Designing an antibody Fv against a bacterial (2Fe-2S)-binding protein

This site on a bacterial (2Fe-2S)-binding protein mixes lysines and acidic residues with aromatic rings and exposed backbone. A binder has to cover the greasy parts without stranding charged groups away from water or a partner.

The target sequence is: MAKFNYSYKVCECKNVTLGEIIHAIKEKNAKTVEDVKDITDAGTACGCCINATKDFGDPKMQLYIEDILKKFT

The starting Fv is: VH: QVQLVQSGAEVKKPGASVKVSCKASGYTFTSYGMHWVRQAPGQGLEWMGWISPRRGYTNYAQKVQGRVTMTADTSTSTAYMDLRSLRSDDTAVYYCAREGSDSNGLVWGQGTTVTVSS VL: DIVMTQTPLSLSVTPGQPASISCKSSQSDPYSDFVDHMYWYLQKPGQPPQLLIYEGSKRASGVPDRFSGSGSGTDFTLKISRVEAEDVGIYYCMQQWGVRLTFGQGTKVEIK

Binder residues carry VH or VL, bare residues belong to the target, and numbering is sequential along each chain. Every structure and outcome here is a computational prediction, with nothing measured at the bench. Each variant is compared with the parent sequence, the best design so far.

What does VH Y57→F/VL S32→E do? Predicted affinity increases, and both edits enter the parent sequence. In CDR-H2, VH F57 gives up a hydrogen bond to the I39 backbone but still rests against that residue, so the hydroxyl seems dispensable. In CDR-L1, VL E32 keeps the backbone hydrogen bond to K3. These contacts do not explain the gain.

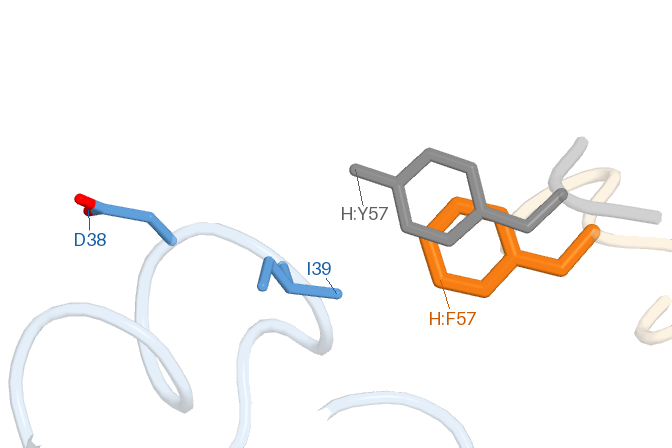
VH Y57→F beside D38 and I39, with the old side chain gray, the new one orange and target residues blue. The close-ups each come from a single predicted structure, whose polar contacts are dashed; the text counts only contacts that most of the models share.

How does VH E99→L/VL Y31→W fare? It is predicted to bind far worse, with no reliable pose. VH E99 in CDR-H3 only grazes the target in the parent sequence, while VL Y31 lies against K71 and F72. Tryptophan may be too bulky there, though either edit could be responsible.

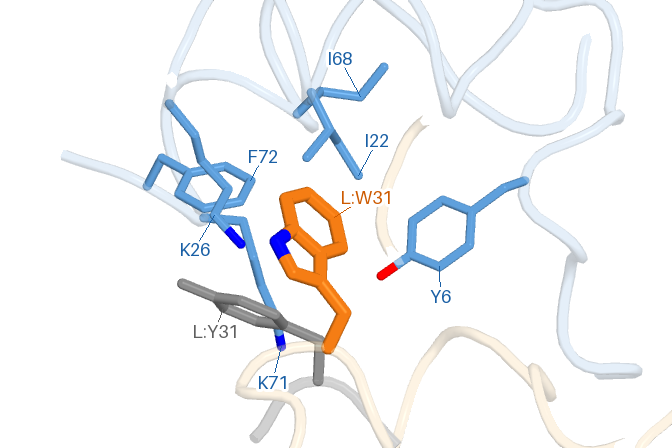
VL Y31→W among Y6, I22, K26, K71 and F72.

What about VH Y32→D/VL Y31→I? Predicted affinity is about the same, so the parent sequence stays. VH D32 in CDR-H1 gains a salt bridge to K9, and VL I31 still touches K71 and F72. Nearby, VL F34 loses contact with F4 and F72, which may offset the gains.

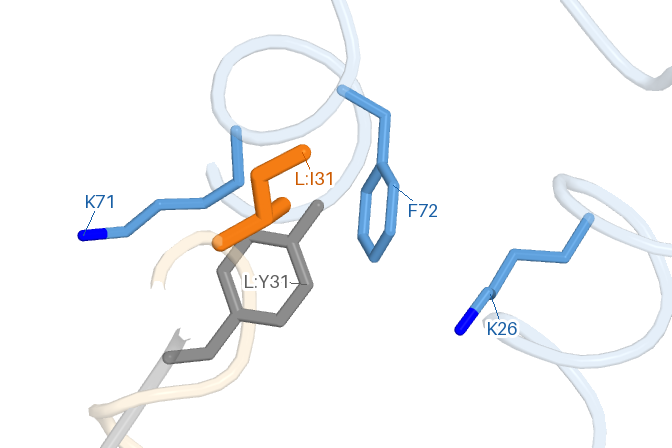
VL Y31→I with K26, K71 and F72.

Does VH S31→L/VL D33→Q change things? It underperforms in silico. Leucine trades a hydrogen bond to N15 for packing against K14 and N15, and neutral glutamine drops the salt bridge to K71. Either lost polar contact could matter.

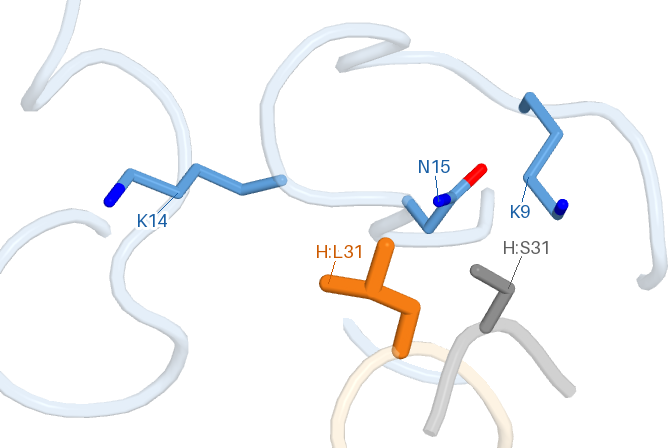
VH S31→L near K9, K14 and N15.

What happens with VH R55→Y/F57→N in CDR-H2? Predicted affinity is lower, and the variant cannot be placed with confidence. In the parent sequence, VH R55 only skims the target, while VH F57 leans on I39. Small, polar asparagine is plausibly a poor substitute for that ring.

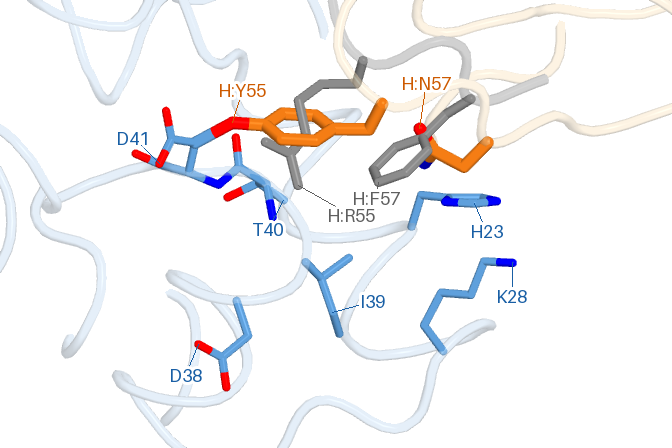
VH R55→Y/F57→N with H23, K28 and D38 through D41.

And VL D33→S on its own? The predicted effect is negative. The salt bridge to K71 disappears, and serine merely brushes K3. Together with the glutamine variant, this suggests that the position needs a negative charge and that polarity alone falls short.

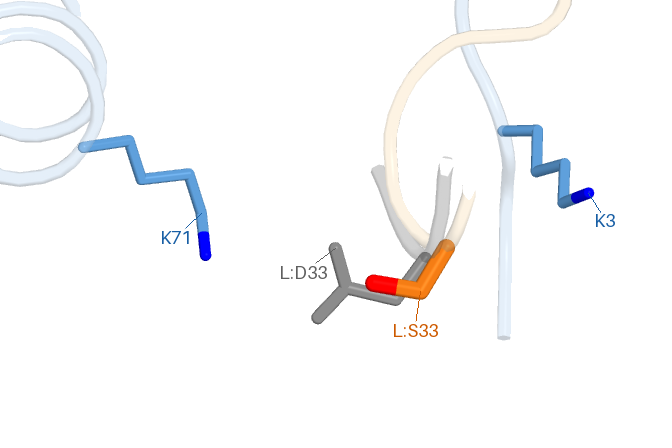
VL D33→S with K3 and K71.

How does CDR-L1 take VL D33→K/V35→Y/D36→G? Predicted affinity decreases sharply, and no dependable pose emerges. The original residues pair with K71, touch Y6 and hydrogen-bond to the F4 backbone, respectively. Charge repulsion, extra bulk and a floppier loop could all contribute.

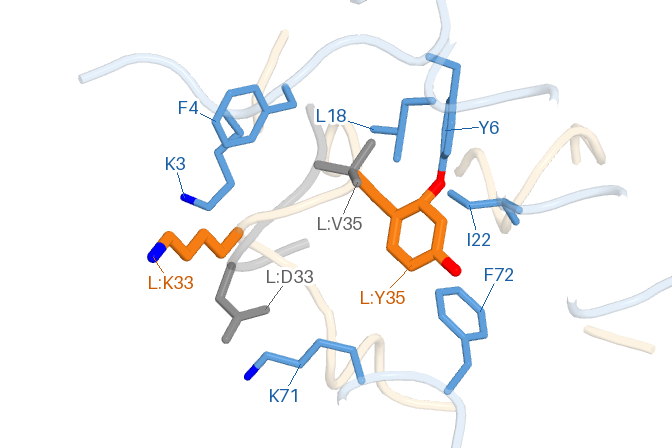
VL D33→K/V35→Y near K3, F4, Y6, K71 and F72.

What comes of VH D102→E/VL D29→N/VL G98→I? It performs about equally in silico and is not kept. The first two edits lose hydrogen bonds to N5 and Y6. In CDR-L3, VL I98 reaches I22 and K26 and bonds to Y6 through its backbone, perhaps balancing those losses.

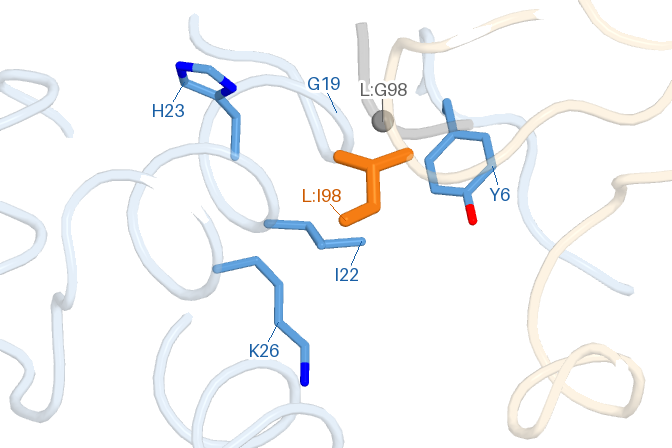
VL G98→I among Y6, G19, I22, H23 and K26.

What does VL Y31→D do alone? The variant is predicted to bind worse, and its pose is uncertain. Tyrosine and isoleucine both contact K71 and F72 from here. Short, charged aspartate probably cannot cover that surface, even with a lysine nearby.

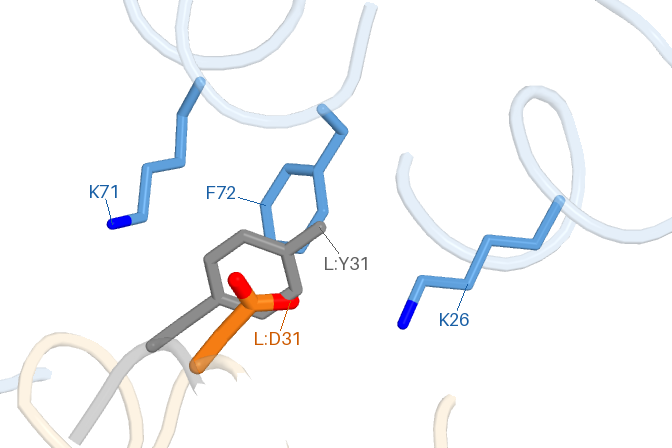
VL Y31→D beside K26, K71 and F72.

Does VH T58→V/VL V35→A/VL Y39→R make a difference? Predicted affinity holds roughly level, and the parent sequence stands. VL A35 retains the contact with Y6, so a smaller nonpolar group appears tolerable. The other two positions hardly meet the target before or after.

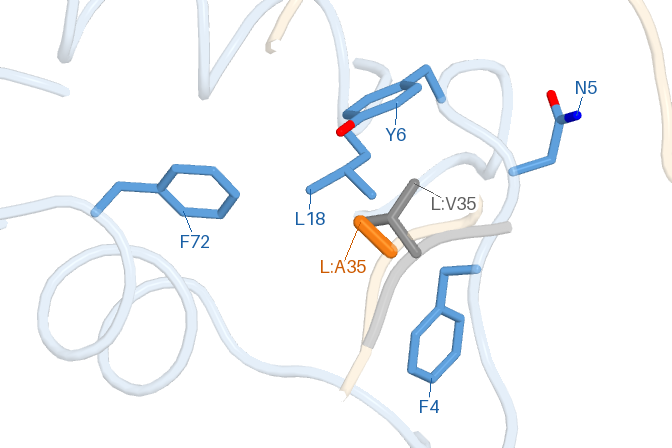
VL V35→A with F4, N5, Y6, L18 and F72.

What follows from VH R54→S? It outperforms the parent sequence in silico and replaces it. Arginine hydrogen-bonds to the K14 backbone but also holds its positive charge close to that lysine. Serine bonds to E20 instead, and neighbouring VH R55 gains a salt bridge to E20. Relief of repulsion, along with better pairing around E20, is a likely explanation.

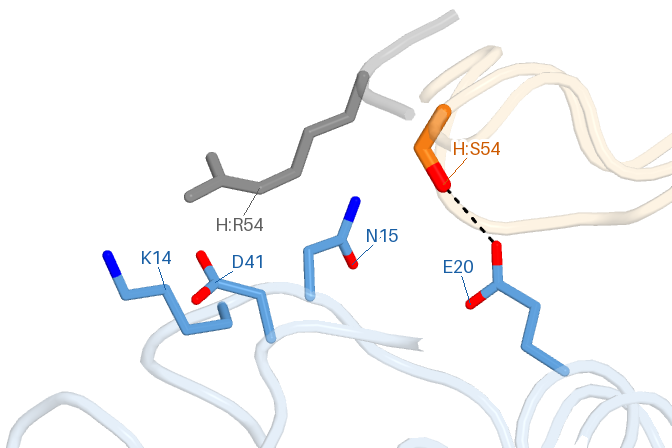
VH R54→S among K14, N15, E20 and D41.

How about VH S52→N/VL F34→N? Predicted affinity is far lower, with no trustworthy pose. In the parent sequence, VH S52 hydrogen-bonds to E20, while VL F34 nestles among F4, L63, K71 and F72. Asparagine seems ill suited to that largely hydrophobic cluster, but this variant cannot separate the two edits.

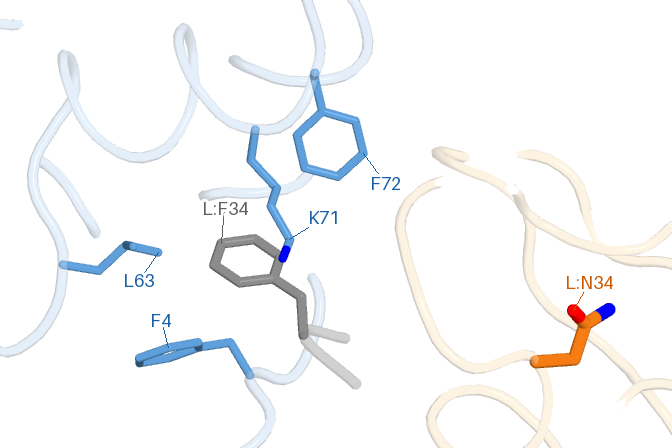
VL F34→N, laid onto the earlier pose, with F4, L63, K71 and F72.

Where does VH S52→T/R55→Y lead? Predicted affinity decreases. Threonine preserves serine's contacts with E20. Tyrosine also hydrogen-bonds to E20, but lacks arginine's salt bridge and its bonds to the backbone of K14, N15 and T40. VH F57 loses its hold on I39 and T40 too, suggesting a wider disturbance of the loop.

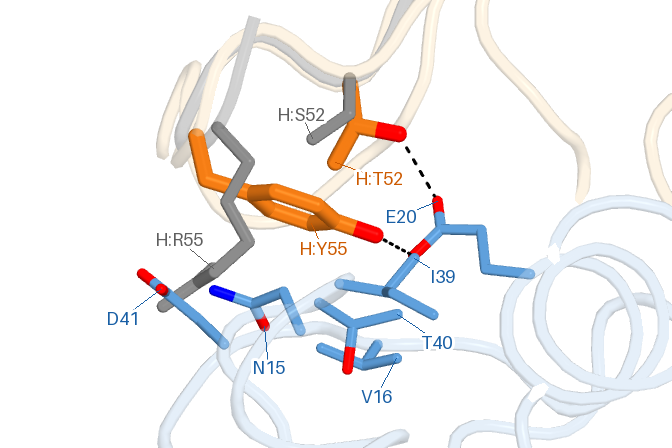
VH S52→T/R55→Y near N15, E20, T40 and D41, with the old binder laid onto the new pose.

What is the effect of VH R55→W/N59→R/G100→L? It underperforms by a wide margin in silico. VH R59 gains a salt bridge to E27, and VH L100 adds packing against S7. VH W55, however, simply lies against T40 and D41. The new contacts apparently cannot repay the lost polar network of VH R55, although the other edits may carry costs too.

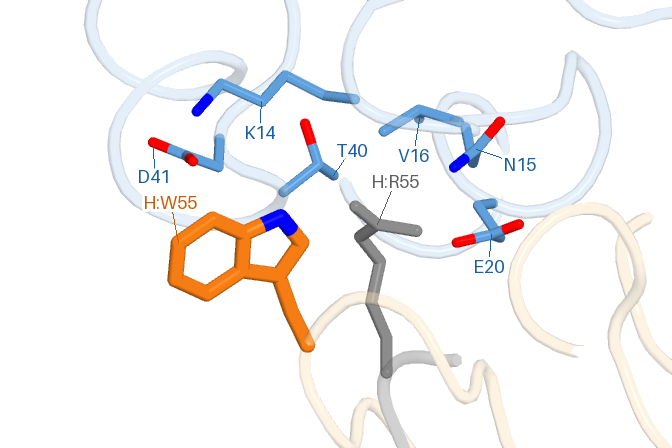
VH R55→W with K14, N15, V16, E20, T40 and D41.

What does VL F34→D do by itself? The predicted effect is strongly negative, and no convincing pose remains. This isolates the position whose ring sits among F4, L63, K71 and F72. Aspartate probably leaves that space unfilled and is costly to strip of water.

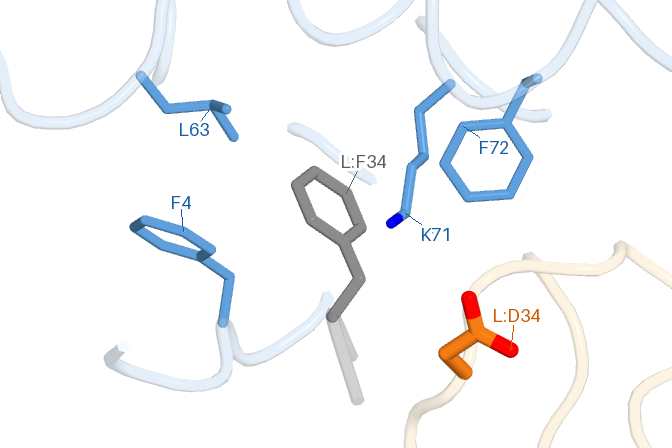
VL F34→D, laid onto the earlier pose, beside F4, L63, K71 and F72.

How does VL D36→T/G98→Y/R100→S compare? It is predicted to bind better and becomes the parent sequence. VL T36 keeps the backbone bond to F4 and adds contact with K3. VL Y98 gives up a backbone bond to Y6 but spreads over Y6, G19, I22 and K26. VL position 100 has no steady contact either way. Added packing may explain the gain, though no edit is isolated.

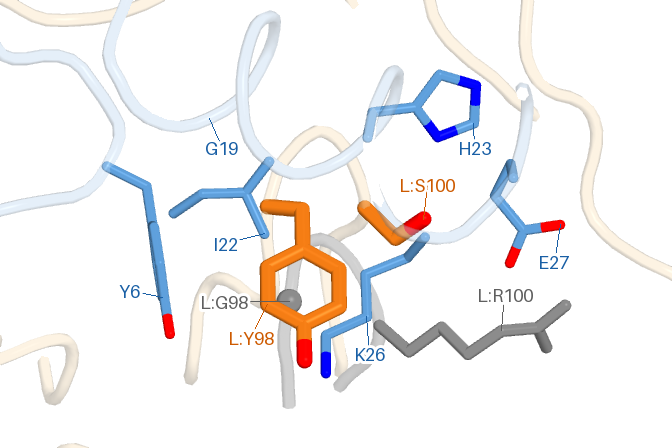
VL G98→Y/R100→S near Y6, G19, I22, K26 and E27.

What about VL V35→D/E55→Q? This variant underperforms in silico. Aspartate exchanges packing against F4 and Y6 for a salt bridge to K3, while the CDR-L2 glutamine loses a hydrogen bond to N5. VL E32 and VL F34 also lose their backbone bonds, hinting that the new charge pulls CDR-L1 out of position.

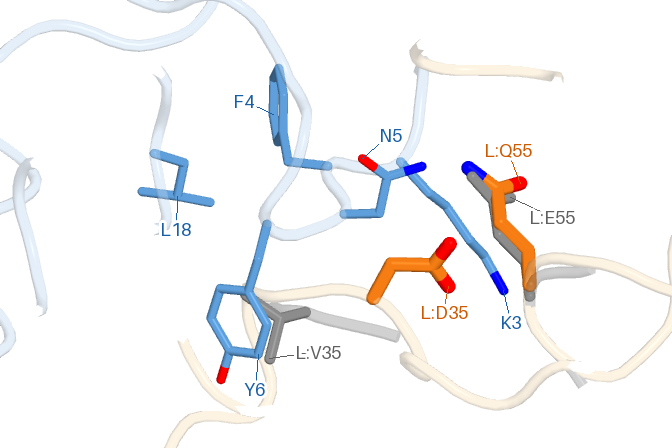
VL V35→D/E55→Q with K3 through Y6 and L18.

What happens with VL Y98→D/S100→R? Predicted affinity is higher, and both edits are kept. VL D98 covers less of the target, but still touches K26 and regains the backbone bond to Y6. The restored VL R100 now forms a salt bridge to E27. Matching charges along this helix may outweigh the lost packing, although CDR-H1 contacts shift as well.

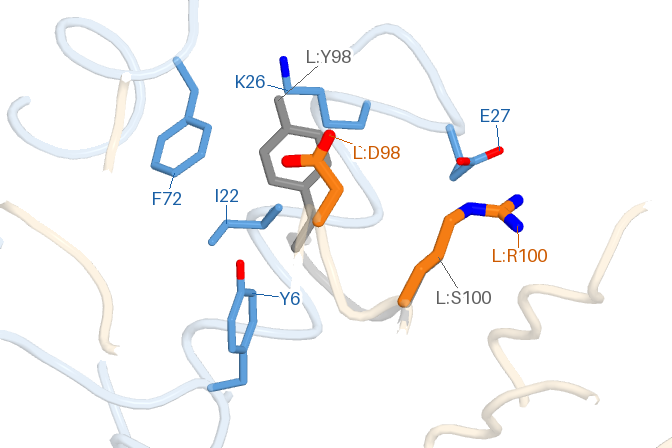
VL Y98→D/S100→R near Y6, I22, K26 and E27, with the old binder laid onto the new pose.

The best design overall carries VH R54→S/Y57→F and VL S32→E/D36→T/G98→D. It is predicted to bind far better than the start, with moderate confidence in the modelled interface.

Its sequence is: VH: QVQLVQSGAEVKKPGASVKVSCKASGYTFTSYGMHWVRQAPGQGLEWMGWISPSRGFTNYAQKVQGRVTMTADTSTSTAYMDLRSLRSDDTAVYYCAREGSDSNGLVWGQGTTVTVSS VL: DIVMTQTPLSLSVTPGQPASISCKSSQSDPYEDFVTHMYWYLQKPGQPPQLLIYEGSKRASGVPDRFSGSGSGTDFTLKISRVEAEDVGIYYCMQQWDVRLTFGQGTKVEIK

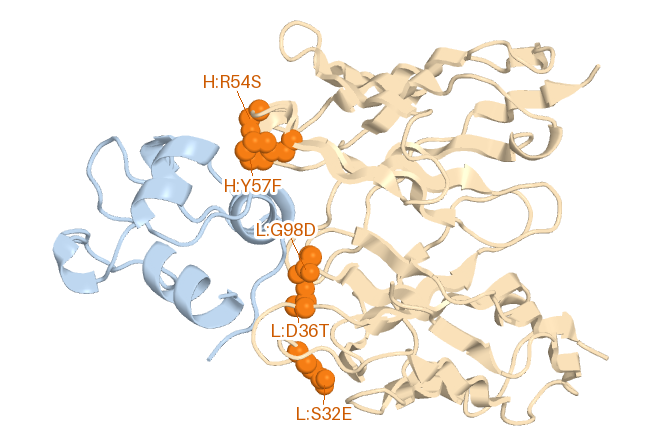
The whole final complex, with the target pale blue, the binder pale orange and side chains that differ from the start as orange spheres.

The predictions favor a CDR-L1 that combines hydrophobic cover with a well-placed charge. That means phenylalanine at VL 34 for the cluster around F4 and F72, tyrosine or perhaps isoleucine at VL 31, a small nonpolar residue at VL 35, and aspartate at VL 33 facing K71. The loop's backbone bonds to K3 and F4 appear worth preserving.

In CDR-H2, they favor small hydroxyl side chains at VH 52 and VH 54 around E20, arginine at VH 55 to link E20 with nearby target backbone, and phenylalanine at VH 57 against I39. CDR-L3 accepts more variety, with VL D98 and VL R100 together doing best beside K26 and E27.

They disfavor aspartate at the nonpolar CDR-L1 positions, removing the acid at VL 33, and arginine at VH 54 beside K14. Aromatic replacements for VH R55 also look unpromising, though they only appear alongside other edits. On this target, a new salt bridge does not guarantee higher predicted affinity, especially when existing packing or backbone bonds are lost with it.